The binder, a nanobody, covers a patch of helix, strand and connecting loop on a Bet v I/Major latex protein domain-containing protein from Populus. Computation, not measurement, supplies every structure here and every verdict on whether binding rises, falls or holds.

Target sequence: MAQIQFRTSRIATPLEHATAEQFYSVFNKPPYRIREICSQIGINIQSATEKSATIQFQTSDGAIKTVEGTVERSADDPSRTVRFLTSEANTVPDSVHELKLEVTDDSNPSAKWMVSNMHCSTPYDYLQLLVSVSKAVDNYFRQN

Starting nanobody: EVQLVESGGGLVQAGGSLRLSCVASGITIRKRVMAWYRQPPGNERDWVATINPAWTGYADSVKGRFTVSRDNAKNTLYLQMNSLEPEDTATYYCWDLRKDIWGQGTLVTVSS

This is the structural model for those sequences.
Amino acid sequence: MAQIQFRTSRIATPLEHATAEQFYSVFNKPPYRIREICSQIGINIQSATEKSATIQFQTSDGAIKTVEGTVERSADDPSRTVRFLTSEANTVPDSVHELKLEVTDDSNPSAKWMVSNMHCSTPYDYLQLLVSVSKAVDNYFRQN
Amino acid sequence: EVQLVESGGGLVQAGGSLRLSCVASGITIRKRVMAWYRQPPGNERDWVATINPAWTGYADSVKGRFTVSRDNAKNTLYLQMNSLEPEDTATYYCWDLRKDIWGQGTLVTVSS
Repeated sequence: MAQIQFRTSRIATPLEHATAEQFYSVFNKPPYRIREICSQIGINIQSATEKSATIQFQTSDGAIKTVEGTVERSADDPSRTVRFLTSEANTVPDSVHELKLEVTDDSNPSAKWMVSNMHCSTPYDYLQLLVSVSKAVDNYFRQN
Repeated sequence: EVQLVESGGGLVQAGGSLRLSCVASGITIRKRVMAWYRQPPGNERDWVATINPAWTGYADSVKGRFTVSRDNAKNTLYLQMNSLEPEDTATYYCWDLRKDIWGQGTLVTVSS
């Protein structure tokens, strides 16, 4: 039986203001300030539980896309990762399977995102979303 | 040339109301993400409210008292401010996300 094959796309945003731990904490620790920060740039995140989220954002053509999924956080992993596993069916146009964050704490700290999908096209609207989110979170810490 | 011009600020007593306007030129606001921010005297610029075509969001400090809206025919963004408190005293700025453009601001002073 053939394994499911995913295309992986990557984008990185350098952190100019936040430390790696500050950036990561926005996603990983209560009160999960990611929801307020995203609201400022017009991205609506609704969470029924700490393990679920619905993300509503504007795509490049001006339409509003809604994606539901589950959030997986690694409590014992020093890698500073968070995963959002979408519930989008692979038949949905421009669907993705996973958005994965890793925040590096080296000489050039950055927010690194991986987007996995089963389509041959690049998921540009999701990559743009993640760049916008990363910049907004980093800028939240400018005053520090 | 893209411009955002805020107006409607002034002096108001606590408990009062004001409506701010932001007239846009050089862009069409209909499908844009736009926001209101405010800068209290001697402080940093704080987020107030954001609007996109399907959704509005508010800072906790203004939720239930302030309402952001737009009139696409007039290409104008509004901020309705009710139940004003002295802590709402600030210069209010209109912002367009896509162009990263700010207006010059309009001063709101709330007296006790």

Numbering is sequential along each chain, not by an antibody scheme. All mutations are in the nanobody, and each design is built on and compared with the running best.

## Design 1: positions 53 and 97

Q: Pro53 in CDR2 grazes target Gln58, and Leu97 in CDR3 rests against target Ile41. What do Pro53→Thr and Leu97→Pro do?

A: The design is predicted to bind better and becomes the running best. The pose shifts, and Thr53 hydrogen-bonds to target Gln58 and the Gly62 backbone, while Pro97 keeps the Ile41 contact. Threonine's hydroxyl and backbone NH, both absent in proline, plausibly help, though neither mutation is isolated.

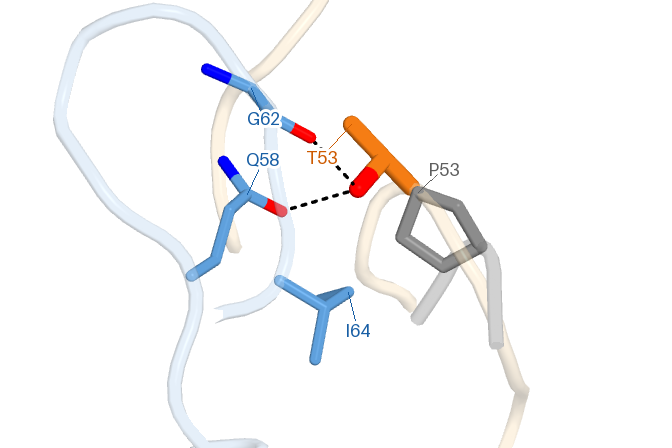
Pro53→Thr beside target Gln58, Gly62 and Ile64, with the old side chain gray, the new one orange and target residues blue. Throughout, dashed lines are the polar contacts of just the one model drawn; a bond that most other predictions lack is treated as absent in the text.

## Design 2: positions 31 and 100

Q: Lys31 in CDR1 hydrogen-bonds through its backbone to target Gln58 and touches Gly62; Asp100 in CDR3 meets target Lys135. How do Lys31→His and Asp100→Glu fare?

A: A weaker binder is expected, so both are dropped. His31 keeps the old contacts and adds a hydrogen bond to the target's Asp61 backbone, and Glu100 still meets Lys135. The contacts do not explain the decline.

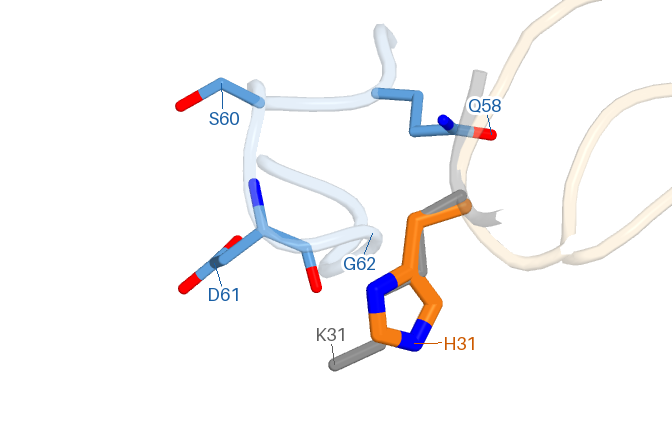
Lys31→His with target Gln58, Asp61 and Gly62.

## Design 3: positions 52 and 100

Q: Asn52 in CDR2 hydrogen-bonds to the backbone of target Gly42, and Asp100 touches target Lys135. What follows from Asn52→Ser and Asp100→Asn?

A: This design is predicted to bind far worse, with no reliable pose, and is discarded. Serine may be too short to reach Gly42, or losing the negative charge near Lys135 may matter.

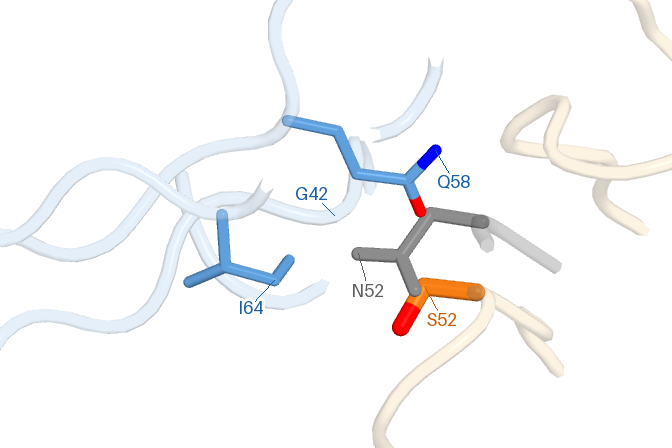
Asn52→Ser with target Gly42, Gln58 and Ile64.

## Design 4: positions 53 and 98

Q: Thr53 hydrogen-bonds to target Gln58 and Gly62, while Arg98 in CDR3 leans on target Gln128. What about Thr53→Ala with Arg98→Tyr?

A: The pair is predicted to bind worse and is not kept. Ala53 retains only the backbone bond to Gln58. Tyr98 hydrogen-bonds to the target's Ile41 backbone and touches Ser132, but perhaps cannot offset the contacts lost at position 53.

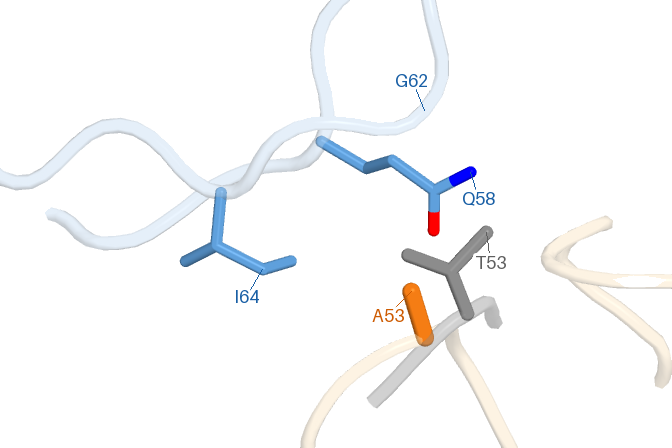
Thr53→Ala with target Gln58, Gly62 and Ile64.

## Design 5: positions 55 and 98

Q: Trp55 in CDR2 lies across target Gly42, Asn44, Gln56 and Ile64, and Arg98 touches target Gln128. What happens with Trp55→Lys and Arg98→Gln?

A: The result is expected to be a much weaker binder, and its placement is uncertain. A thin, charged lysine probably cannot replace the broad ring, though Gln98 may contribute. Neither mutation stays.

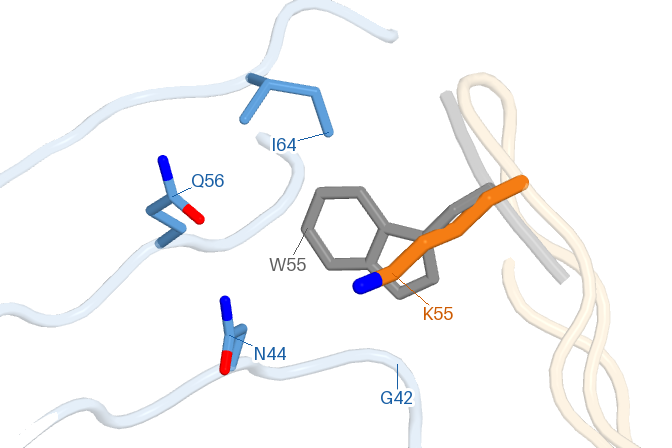
Trp55→Lys with target Gly42, Asn44, Gln56 and Ile64.

## Design 6: position 53

Q: Thr53 sits against target Gln58 and Gly62, hydrogen-bonding to both. What does Thr53→Phe do alone?

A: It is predicted to bind far worse, with no trustworthy pose, so threonine stays. The ring has no hydroxyl and is probably too bulky for this spot.

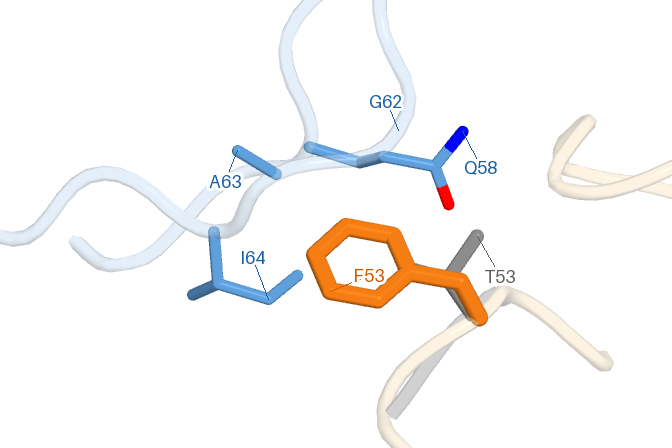
Thr53→Phe, laid onto the earlier design's pose, with target Gln58, Gly62 and Ile64.

## Design 7: positions 97 and 98

Q: Pro97 contacts target Ile41, and Arg98 contacts target Gln128. How does the nanobody respond to Pro97→His and Arg98→Leu?

A: It is expected to be a stronger binder, and this becomes the running best. His97 stays against Ile41, while Leu98 finds no steady partner. Nanobody Trp47 and Trp55 regain contact with target Ser39, although other contacts lapse. The loop may settle differently, but the contacts give no clear reason.

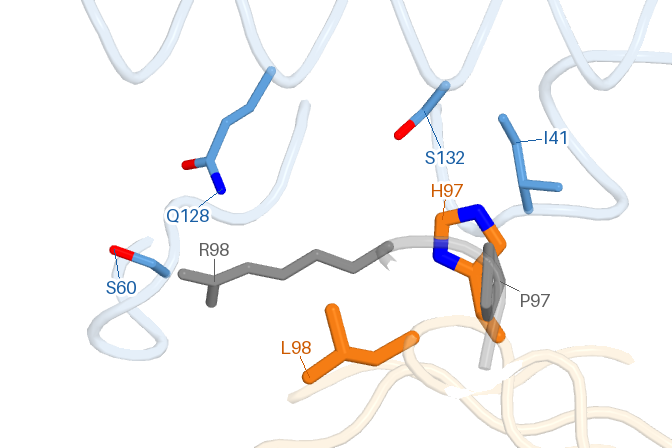
Pro97→His and Arg98→Leu with target Ile41, Gln128 and Ser132.

## Design 8: position 33

Q: Val33 in CDR1 rests on target Ile41. What is the effect of Val33→Ile?

A: The design is predicted to bind better and takes over as the running best. Ile33 holds Ile41 and also reaches target Gln58. Its extra carbon probably fills space between them while preserving a hydrophobic, branched shape.

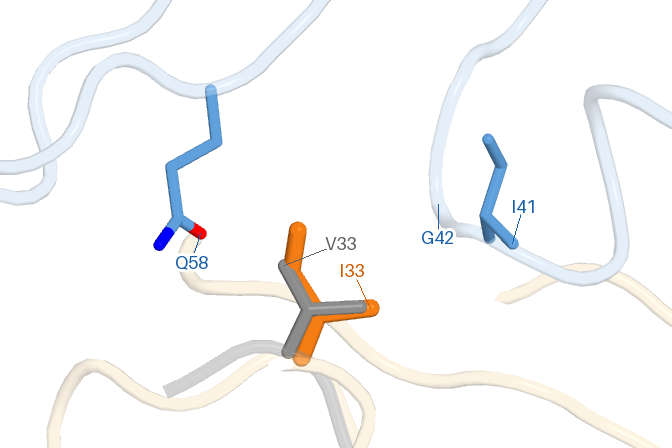
Val33→Ile with target Ile41, Gly42 and Gln58.

## Design 9: positions 31 and 50

Q: Lys31 touches target Gly62 and hydrogen-bonds to Gln58 and the Asp61 backbone. Thr50 in CDR2 sits against target Gln40, bonding to its backbone. What do Lys31→Arg and Thr50→Ala bring?

A: A far weaker binder is expected, with no dependable pose, and both are dropped. Alanine cannot make threonine's side-chain hydrogen bond, and arginine's larger tip may fit poorly; either could be responsible.

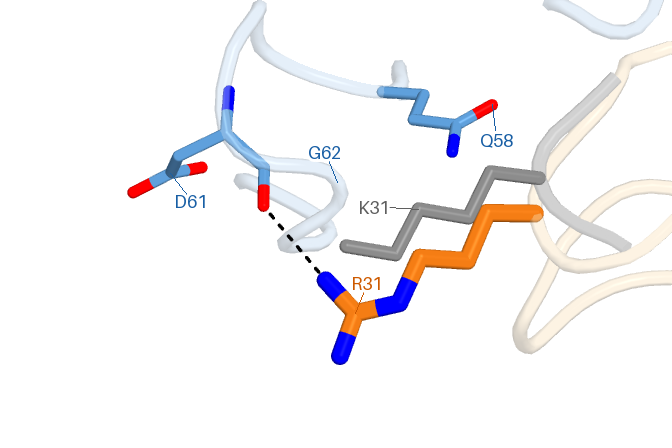
Lys31→Arg with target Gln58, Asp61 and Gly62.

## Design 10: position 33

Q: Ile33 spans target Ile41 and Gln58. How does Ile33→Pro compare?

A: It is predicted to bind much worse, so isoleucine remains. Pro33 touches target Ile41 and Gly42 but leaves Gln58. Nanobody Lys31 loses its bonds to target Gln58 and Asp61, and framework Tyr37 its bond to target Gln40. Proline likely distorts CDR1, with effects beyond its own position.

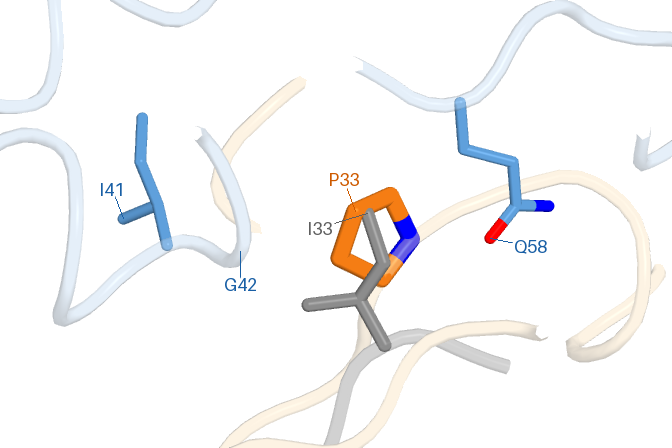
Ile33→Pro with target Ile41, Gly42 and Gln58.

## Design 11: positions 53 and 57

Q: Thr53 hydrogen-bonds to target Gln58 and Gly62, whereas Gly57 in CDR2 has no lasting target contact. What comes of Thr53→Val and Gly57→Phe?

A: The design is predicted to bind about as well, and the running best stands. Val53 keeps the backbone bond to Gln58 and touches target Ile64, but loses the hydroxyl's bonding. Phe57 covers target Ser39, Gly42, Ile43 and Asn44, while nanobody Trp55 moves off Ser39 and Gly42. Gains and losses may cancel.

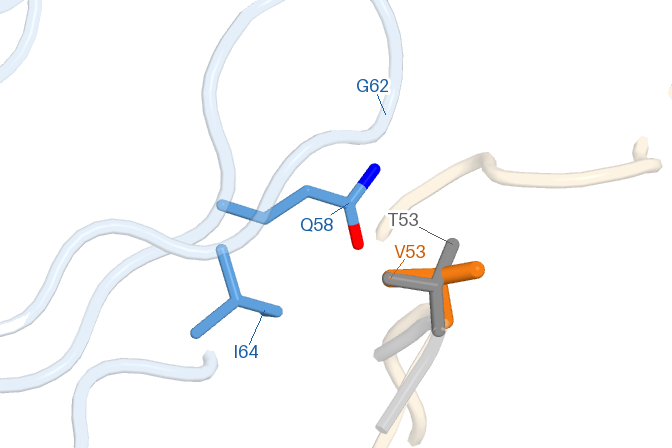
Thr53→Val with target Gln58, Gly62 and Ile64.

## Design 12: position 53

Q: With Thr53 still bonded to target Gln58 and Gly62, what does restoring the original residue, Thr53→Pro, do?

A: This is expected to be a far weaker binder, with no reliable pose, and is set aside. The lone reversal shows that threonine matters in this background, probably through its hydrogen bonds and a less constrained backbone.

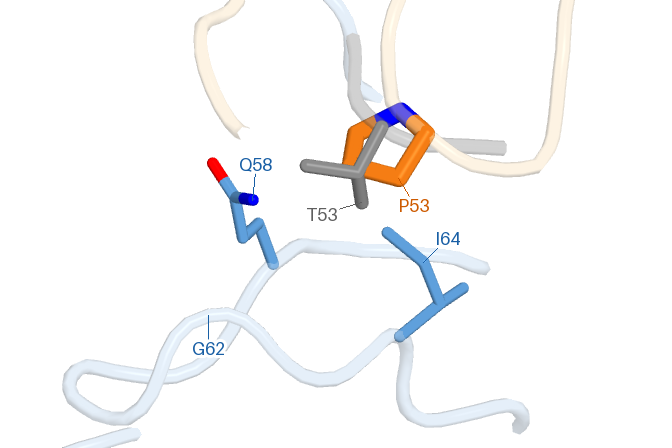
Thr53→Pro with target Gln58, Gly62 and Ile64.

## Design 13: position 97

Q: His97 lies against target Ile41. What does His97→Gln do?

A: Predicted binding is essentially unchanged, and histidine is retained. Gln97 leaves Ile41 and only brushes target Ser132, suggesting that this position's contact with Ile41 contributes little.

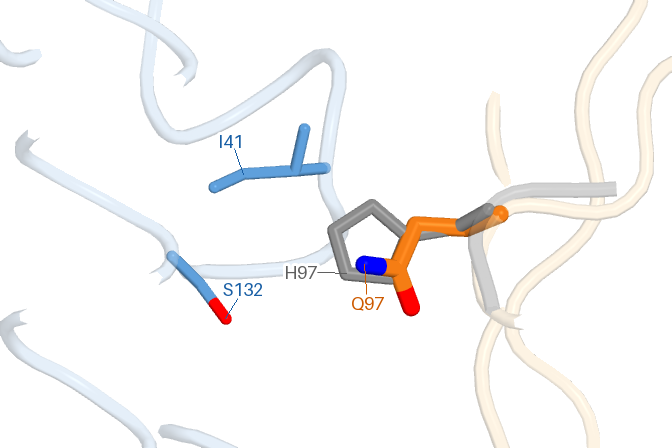
His97→Gln with target Ile41 and Ser132.

## Design 14: positions 50 and 52

Q: Thr50 and Asn52 hydrogen-bond to the backbones of target Gln40 and Gly42, respectively, and Asn52 also touches target Gln58. How do Thr50→Ile and Asn52→Gly fare?

A: Together they are predicted to bind far worse, leaving the pose unresolved, and neither is kept. Both remove polar side chains that bond to the target's backbone, a likely cause, though their separate costs are unknown.

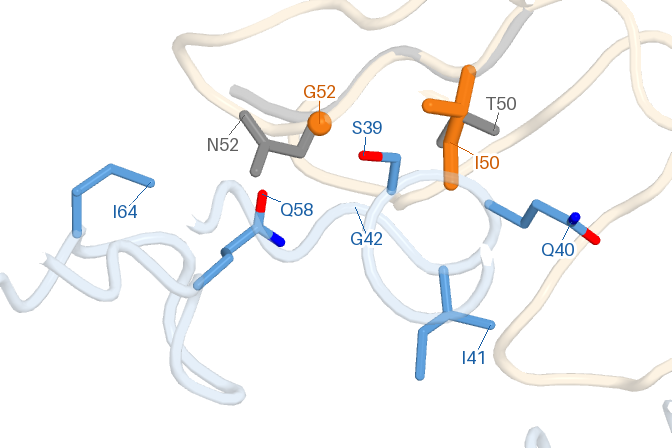
Thr50→Ile and Asn52→Gly, laid onto the earlier design's pose, with target Gln40, Ile41, Gly42 and Gln58.

## Design 15: positions 55 and 97

Q: Trp55 covers target Ser39, Gly42, Ile43 and Asn44, and His97 touches target Ile41. What results from Trp55→Phe and His97→Phe?

A: The design is expected to be a much weaker binder, cannot be placed with confidence, and is dropped. Phe55 may cover too little surface. Position 97 has accepted varied residues, which casts suspicion on position 55, but Phe97 could also fit badly.

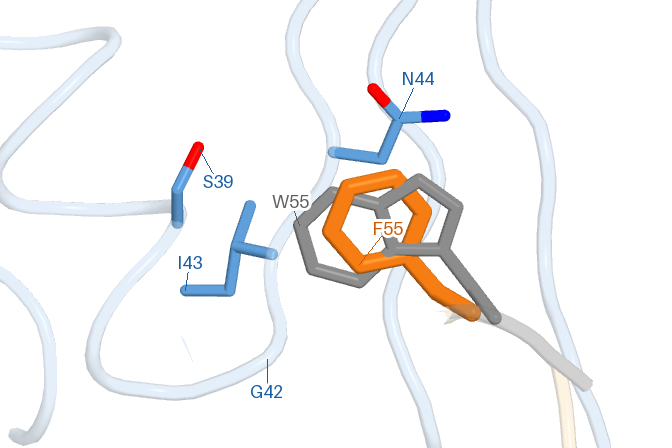
Trp55→Phe, laid onto the earlier design's pose, with target Ser39, Gly42, Ile43 and Asn44.

## What this target wants

Design 8 is the overall best, carrying Val33→Ile, Pro53→Thr, Leu97→His and Arg98→Leu. It is predicted to bind far better than the start, with a confidently modelled interface.

Final nanobody: EVQLVESGGGLVQAGGSLRLSCVASGITIRKRIMAWYRQPPGNERDWVATINTAWTGYADSVKGRFTVSRDNAKNTLYLQMNSLEPEDTATYYCWDHLKDIWGQGTLVTVSS

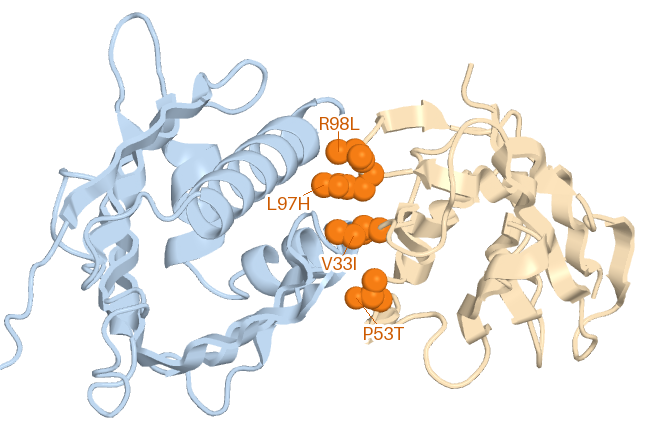
The whole final complex, with the target pale blue, the binder pale orange and side chains that differ from the start as orange spheres.

The predictions favor a binder that grips the target from Ser39 to Asn44, where a helix runs through a loop into a strand, along with Gln58, Asp61, Gly62 and Ile64. The clearest preferences are nanobody Ile33, a branched hydrophobe bridging target Ile41 and Gln58, and Thr53, a small hydrogen-bonding residue beside target Gln58 and Gly62.

They also favor keeping nanobody Thr50 and Asn52 as polar partners for the target's backbone, Trp55 as a broad aromatic cover, and Lys31 by the target's Asp61 loop, although these were changed only in pairs. Nanobody Tyr37, Trp47, Ala54 and Trp95 complete the interface but are untested. Position 97 accepts histidine or glutamine, and position 98 needs no steady contact.

The predictions argue against proline at 33 or 53, a bulky ring at 53 and, less certainly, shrinking Trp55 or removing the hydrogen-bonding groups at 50 and 52.